# Nanobody variants against a Bombilactobacillus DUF177 domain-containing protein

The target is a DUF177 domain-containing protein from Bombilactobacillus.

Target sequence: MLVYTTAQLEKYRKHPLTIQQTLNLEKDLQQRDAQIIAVKPVTVNGTLGWEKGLIYSQLSIKTQLTYPSTRSFEPVVLPINIDVQEFYSSDLNTNNDTDSQPEELIIPLENEQLDLQSVIEDNILLSIPSQVLTTEEQAKGTMPSGKEWTVISEDQYQKNRKQAGNSQWDKLKELLPPDDE

Starting nanobody, with residues numbered sequentially along each chain: EVQLLESGGGLVQPGGSLRLSCAASGFLFSISAMSWVRQAPGKGPEWVSGISGNGGSTYYADSVQGRFTISRDNSKNTLYLQMNSLRAEDTAVYYCARARIFISVGGYGIVVLESRGQGTLVTVSS

The predicted pose of the binder on its target:
Amino acid sequence: MLVYTTAQLEKYRKHPLTIQQTLNLEKDLQQRDAQIIAVKPVTVNGTLGWEKGLIYSQLSIKTQLTYPSTRSFEPVVLPINIDVQEFYSSDLNTNNDTDSQPEELIIPLENEQLDLQSVIEDNILLSIPSQVLTTEEQAKGTMPSGKEWTVISEDQYQKNRKQAGNSQWDKLKELLPPDDE
Amino acid sequence: EVQLLESGGGLVQPGGSLRLSCAASGFLFSISAMSWVRQAPGKGPEWVSGISGNGGSTYYADSVQGRFTISRDNSKNTLYLQMNSLRAEDTAVYYCARARIFISVGGYGIVVLESRGQGTLVTVSS
Repeated sequence: MLVYTTAQLEKYRKHPLTIQQTLNLEKDLQQRDAQIIAVKPVTVNGTLGWEKGLIYSQLSIKTQLTYPSTRSFEPVVLPINIDVQEFYSSDLNTNNDTDSQPEELIIPLENEQLDLQSVIEDNILLSIPSQVLTTEEQAKGTMPSGKEWTVISEDQYQKNRKQAGNSQWDKLKELLPPDDE
Repeated sequence: EVQLLESGGGLVQPGGSLRLSCAASGFLFSISAMSWVRQAPGKGPEWVSGISGNGGSTYYADSVQGRFTISRDNSKNTLYLQMNSLRAEDTAVYYCARARIFISVGGYGIVVLESRGQGTLVTVSS
């Protein structure tokens, strides 16, 4: 579990903390998205440090996630590679600001703690595409085989991230019969 | 203030090579992911390549995979794009961009861009 207080992070103003961890997040991720069939150990490499009075993280997150095809529900192995940088502040006078439009997004820290495991989980869940297809289904659909890259704004990414967490609907779906299988 | 200055563009024959550079200042370059984006005449912008802050991960659009190589020198705050086997369809203004996030999953990727430079023109013509 990777939770750091702001006091602990003060030590890393001159030399950032190096993160090199392997995490078993399968159960944690399955609780947040019950469709996840399996998650290999999550490799995390990166740094935590300070820039201009803000705490930053720079993480490389790698794993493989097995997820059902949105068409056939056959298991699909999704290799996941995420490189992400975020900035945080414990100085939350903001009112949590609903009104602010800062040029750089600053994520408020709750309880003066950075919960890096939650950061990692959020980014993994956000990475799951809305359409998941087997290689065979991609070929049948006559889609181009190349990888497509979508460019999104920072504001849209943060909106997506807030939605990636817990959902009352997801809990209710667990009480209903599965739509398939 | 973030500043990104691209250079190295020019006129080149098909099959030739060019190396683009981007001098960066005003931010902590060594932890920032970077990207190249291009815009051909009369077309919308197209993402080309990306690289993580420490250089450990690189990403390429299918249209350039195998021909272009992105790299960085964090001691010089400089981003590079080596372009080989150039084709007429590579003609574009190339922009260096600061990226915050790369997500690569299966046949899908997302990049979040924050800022870009003014661009350098690459023309591939006989």

Every structure and effect reported here comes from computational prediction, not from measurement.

## CDR3 and CDR2 side chains

The first candidate carries E114N, which replaces an acidic side chain in the binder's CDR3 with a shorter, neutral amide. The starting design is the incumbent, and because it has no reliable placement on the target, E114 has no assignable partners. With this swap, binding would probably be compromised. The variant is not placed reliably either, so no contact explains the loss, and E114 stays.

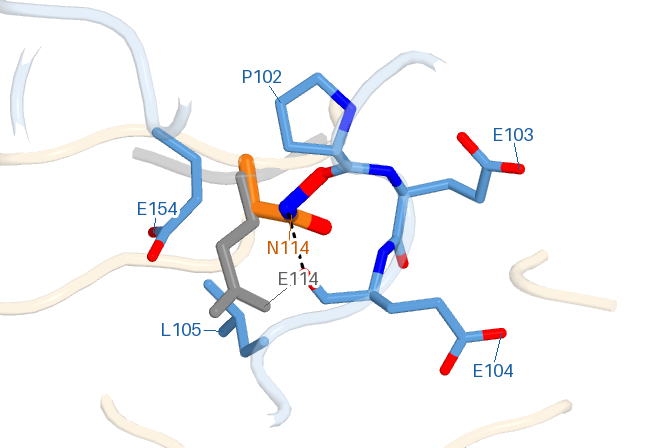
E114N is shown near target E103, E104 and E154, with the old binder laid onto the new pose, the old side chain gray, the new one orange and target residues blue. Here and below, any dashes link polar atoms that lie close in one sampled model; a bond that most other predictions lack is treated as absent in the text.

G109M gives a CDR3 glycine, whose contacts are likewise undefined, a flexible hydrophobic side chain. The variant's affinity is estimated to be lower than the incumbent's. Its position on the target remains uncertain, leaving the cause open, and the swap is dropped.

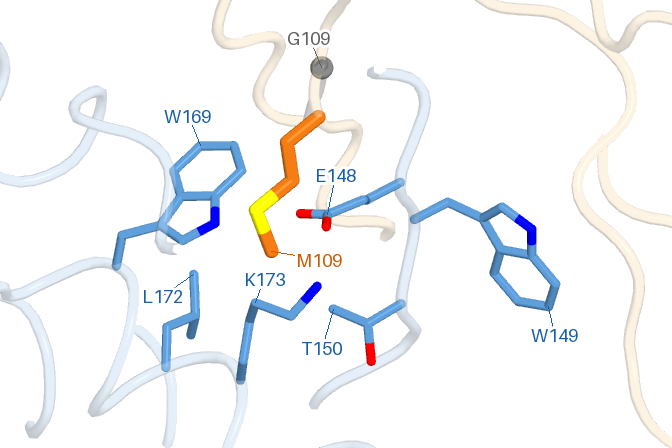
G109M is shown with target E148, W149 and T150.

In CDR2, S52Y exchanges a small serine with no established partner for a large aromatic residue. Relative to the incumbent, predicted binding deteriorates. No dependable contacts emerge for Y52. Crowding by the ring is conceivable but cannot be confirmed, and serine is retained.

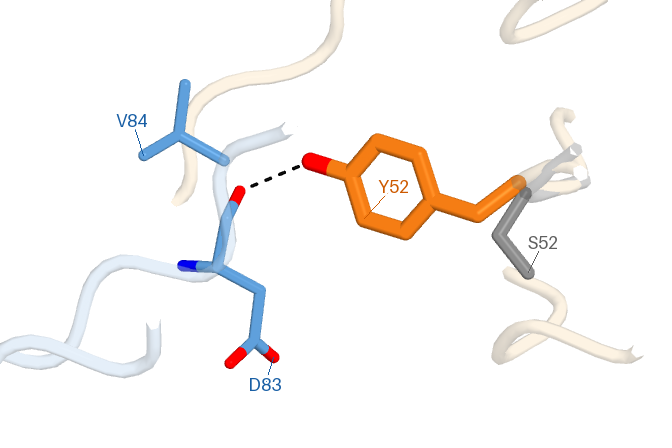
S52Y is shown with target D83 and V84, with the old binder laid onto the new pose.

R98I replaces an arginine at the base of CDR3, also without defined contacts, with a branched hydrocarbon side chain. The modelled effect is reduced target engagement. The complex is still unresolved, so a role for the lost positive charge is only a conjecture. R98 stays.

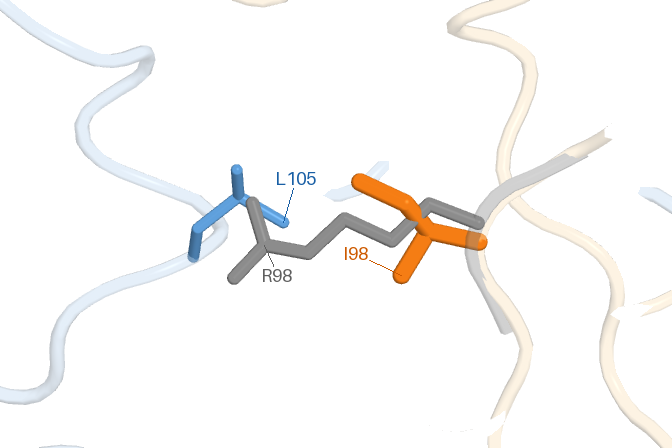
R98I is shown beside target L105, with the old binder superimposed on the new pose.

Y59V removes both the ring and the hydroxyl of a CDR2 tyrosine whose partners are unknown in the incumbent. This swap would probably weaken binding. The variant gives no trustworthy arrangement from which to read a reason and is set aside.

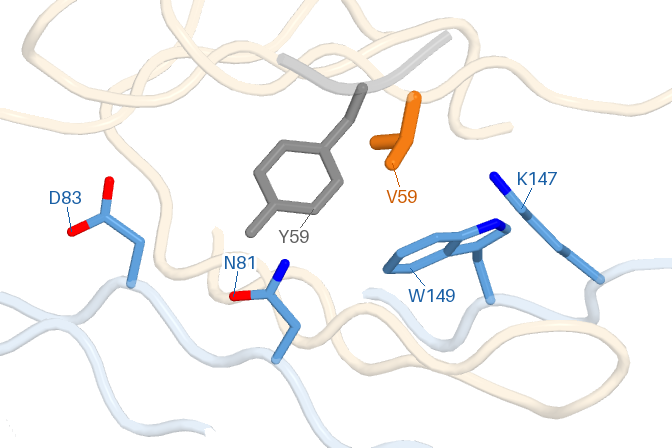
Y59V is shown with target N81, D83, K147 and W149.

## Central CDR3 and CDR2 position 59

G109Y returns to the unplaced CDR3 glycine, this time with an aromatic side chain. Affinity is estimated to fall below that of the incumbent. Y109 has no reliable contacts to account for the decline, and glycine is kept.

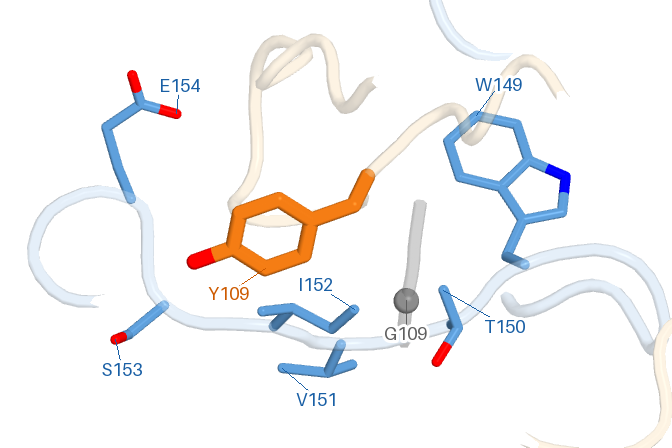
G109Y is shown with target W149 through E154, with the old binder laid onto the new pose.

V105R puts a long, positively charged side chain in place of a compact CDR3 valine with undetermined neighbours. Computed binding deteriorates against the incumbent. The position may prefer a nonpolar residue, although the variant's placement is too uncertain to show this. V105 remains.

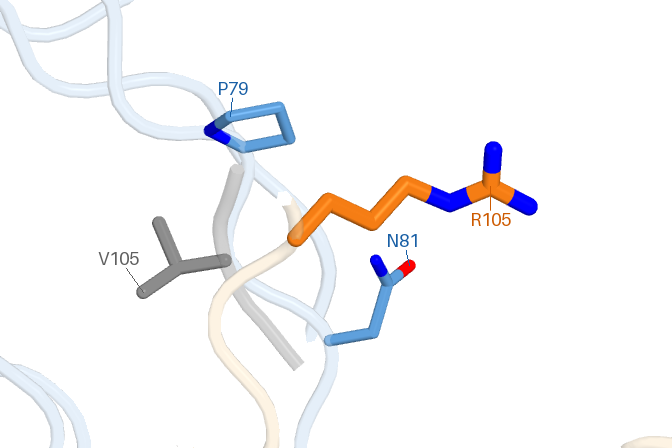
V105R is shown near target P79 and N81, with the old binder overlaid on the new pose.

G109W installs the largest aromatic side chain at the binder's G109, which still lacks defined partners. Predicted target engagement is comparable to the incumbent's, and the swap is not adopted. The binding mode stays unresolved. Since the smaller methionine and tyrosine both fare worse, size alone does not explain the results here.

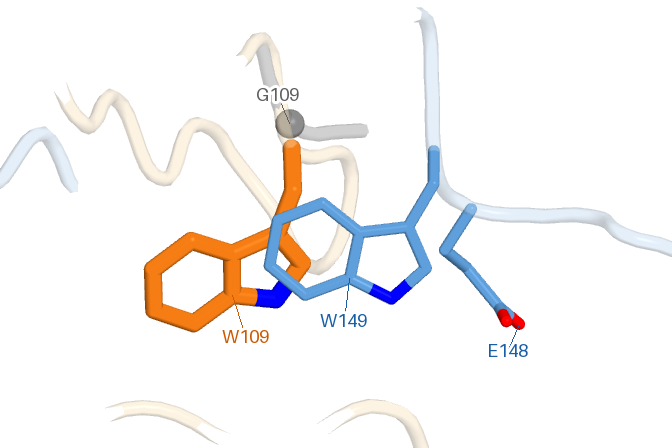
G109W is shown with target E148 and W149.

Y59N replaces the unplaced CDR2 tyrosine with a small polar amide. Binding would probably be about unchanged. N59 makes no consistent contact with the target, so the contacts do not reveal why asparagine is tolerated when valine is not. The starting design remains the incumbent.

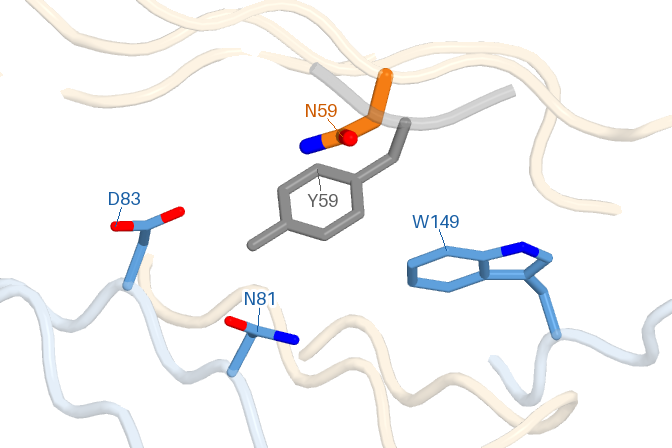
Y59N is shown with target N81, D83 and W149.

G107P exchanges another CDR3 glycine without assignable contacts for proline, whose ring restricts the backbone. The variant's affinity is estimated to be far higher than the incumbent's. The binder now has a defined position, in which P107 rests against target Q138 and forms a main-chain hydrogen bond with target E148. A plausible inference is that proline holds the long loop in a shape that fits the target's strands, lowering the cost of ordering it. G107P is carried forward.

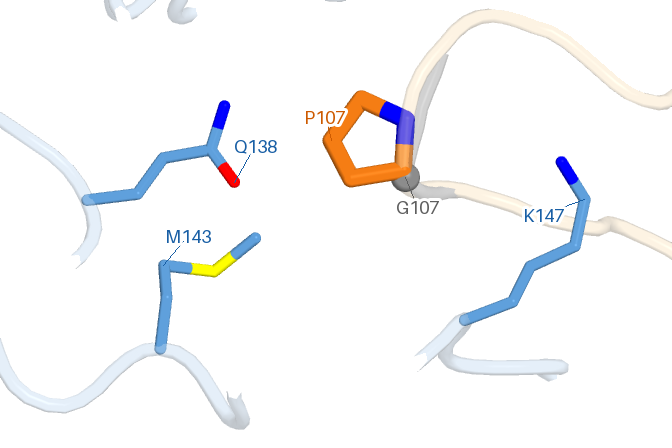
G107P is shown with target Q138, M143 and K147.

F102Y adds a hydroxyl to a CDR3 phenylalanine that, in the new incumbent, lies against target D83 and hydrogen-bonds with it backbone to backbone. Predicted binding persists essentially unchanged. Y102 keeps the backbone bond, while its packing shifts to target W149. One contact may simply offset the other, and F102 is retained.

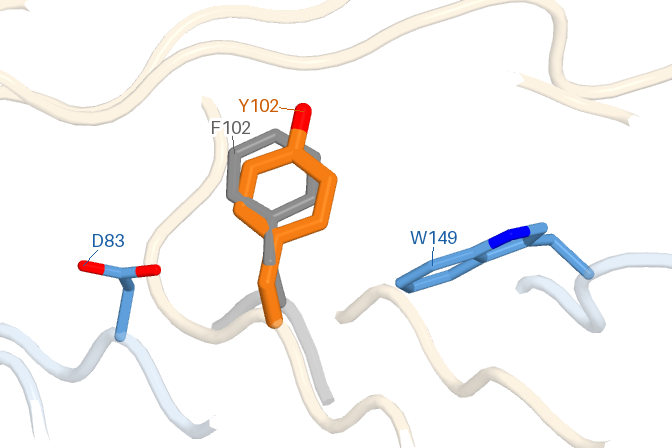
F102Y is shown with target D83 and W149.

## Small residues in CDR2 and CDR1

G53A adds a methyl group to a CDR2 glycine that has no persistent contact with the target. Modelled engagement improves relative to the incumbent. A53 sits against target Q58, and the backbone of binder I31 gains a hydrogen bond to target Q85. The methyl probably fills a small gap over the target's strands and may help settle neighbouring CDR1. The incumbent now carries G53A and G107P.

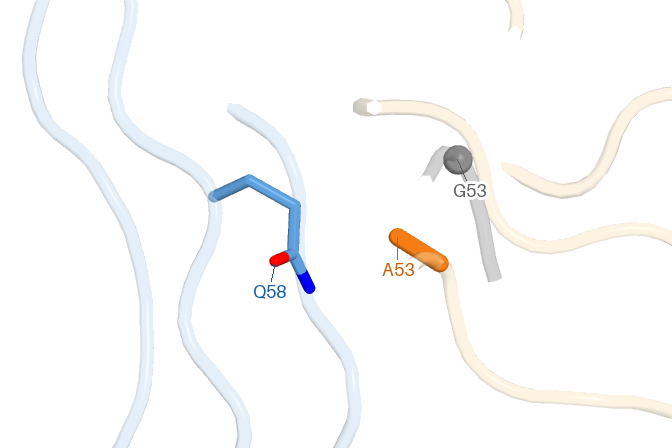
G53A is shown with target Q58.

In CDR1, A33P introduces proline at an alanine that also lacks a stable target contact. With this swap, binding would probably be improved. P33 only grazes target Q85. Elsewhere, binder framework residue D62 comes to rest against target K147, while binder F102 loses a contact that it makes with target W149 in the preceding incumbent. So little direct contact suggests an effect on loop shape or binder seating. A33P joins the incumbent.

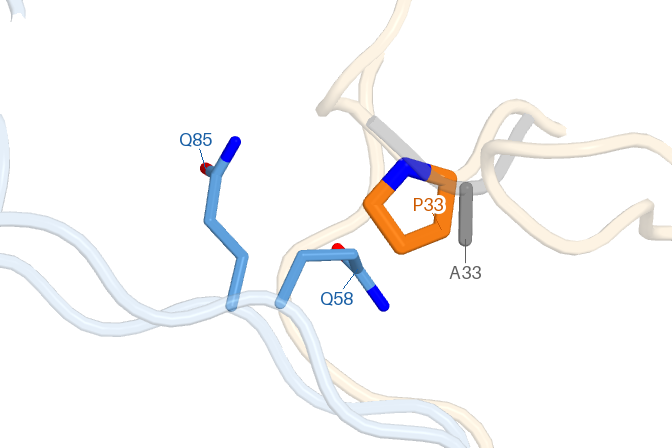
A33P is shown with target Q58 and Q85.

## CDR3 along the target strands

G109E places an acidic side chain on the binder's G109, which now forms main-chain hydrogen bonds with target E148 and T150. The variant's affinity is estimated to be far lower than the incumbent's.

E109 contacts target K147 and W149, forming a salt bridge with the former and a hydrogen bond with the latter. It keeps the backbone bond to target T150 but loses the one to E148. Binder L113 gains a backbone bond with target I152. However, binder R100 loses a hydrogen bond to the backbone of target Q85, binder I103 parts from target I82, and binder S104 loses its hydrogen bond to target K147. Glutamate may divert that lysine and shift the loop, at a cost that the new salt bridge does not repay. G109 stays.

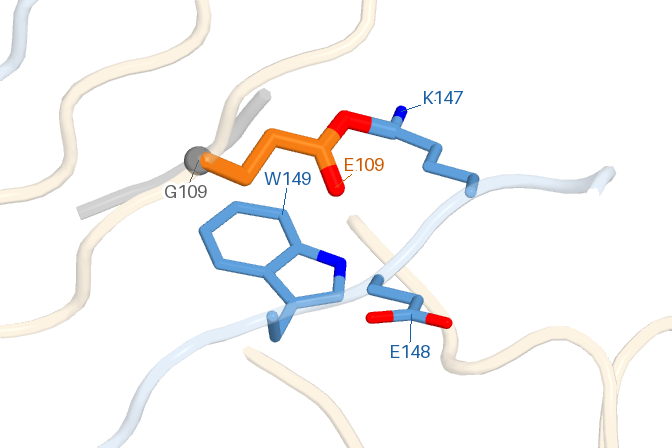
G109E is shown with target K147, E148 and W149.

S104V makes a small polar CDR3 residue branched and nonpolar. The serine pairs with the backbone of target N81, hydrogen-bonds to target K147 and lies against target W149. Relative to the incumbent, predicted binding deteriorates. V104 preserves the backbone pairing and touches both K147 and W149, but the hydrogen bond to the lysine disappears, as does the packing of binder D62 against it. The serine hydroxyl probably helps position K147, which valine cannot do in the same way. S104 is kept.

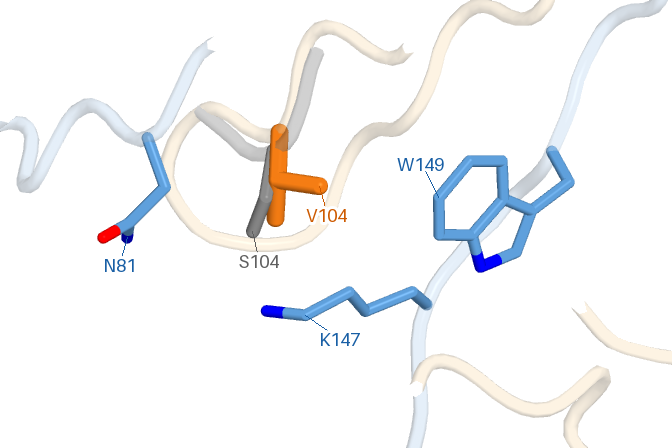
S104V is shown with target N81, K147 and W149.

## The assembled interface

The best design of the series combines A33P, G53A and G107P. It has a confidently modelled interface and is predicted to bind far better than the starting nanobody.

Final sequence: EVQLLESGGGLVQPGGSLRLSCAASGFLFSISPMSWVRQAPGKGPEWVSGISANGGSTYYADSVQGRFTISRDNSKNTLYLQMNSLRAEDTAVYYCARARIFISVGPYGIVVLESRGQGTLVTVSS

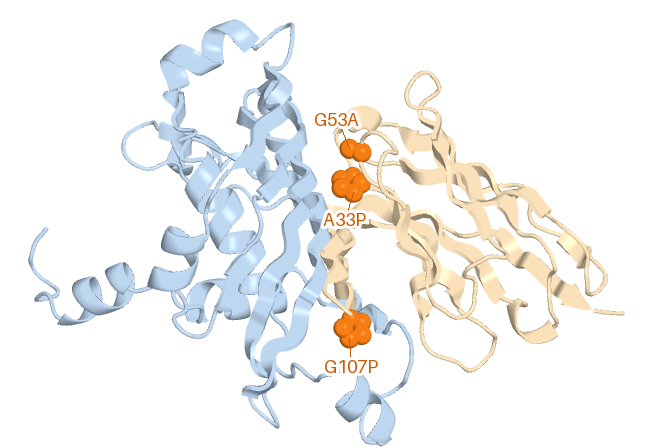
The final complex is shown with the target pale blue, the binder pale orange and the side chains from A33P, G53A and G107P as orange spheres.

The predictions favor a CDR3 that pairs its backbone with two stretches of the target. Binder R100, F102, S104 and G106 bond to target Q85, D83, N81 and P79, respectively, while binder P107, G109 and V111 follow target E148, T150 and I152. Nonpolar side chains accompany this pairing: binder I101, I103 and V105 cover target V84, I82 and I80, and binder V111 and framework W47 meet target W149 and V151. Polar contacts complete the site, with binder R98 forming a salt bridge to target E104, binder R100 bridging to target E86 and E154, and binder Y59 hydrogen-bonding to target D83.

Among the binder positions varied, the strongest predicted preference is for proline at 107, with further gains from alanine at 53 and proline at 33. Position 104 favors a small hydrogen-bonding side chain, and 102 accepts phenylalanine or tyrosine. No replacement tried at 109 improves on glycine.

The predictions argue against valine at 104 and especially glutamate at 109, where new local contacts come with losses along the loop. They also disfavor S52Y, Y59V, R98I, V105R, G109M, G109Y and E114N, although these are compared only in a binder of uncertain placement. Overall, they favor small or backbone-restricting swaps that preserve the CDR3 strand pairing and the hydrogen bonds around target K147.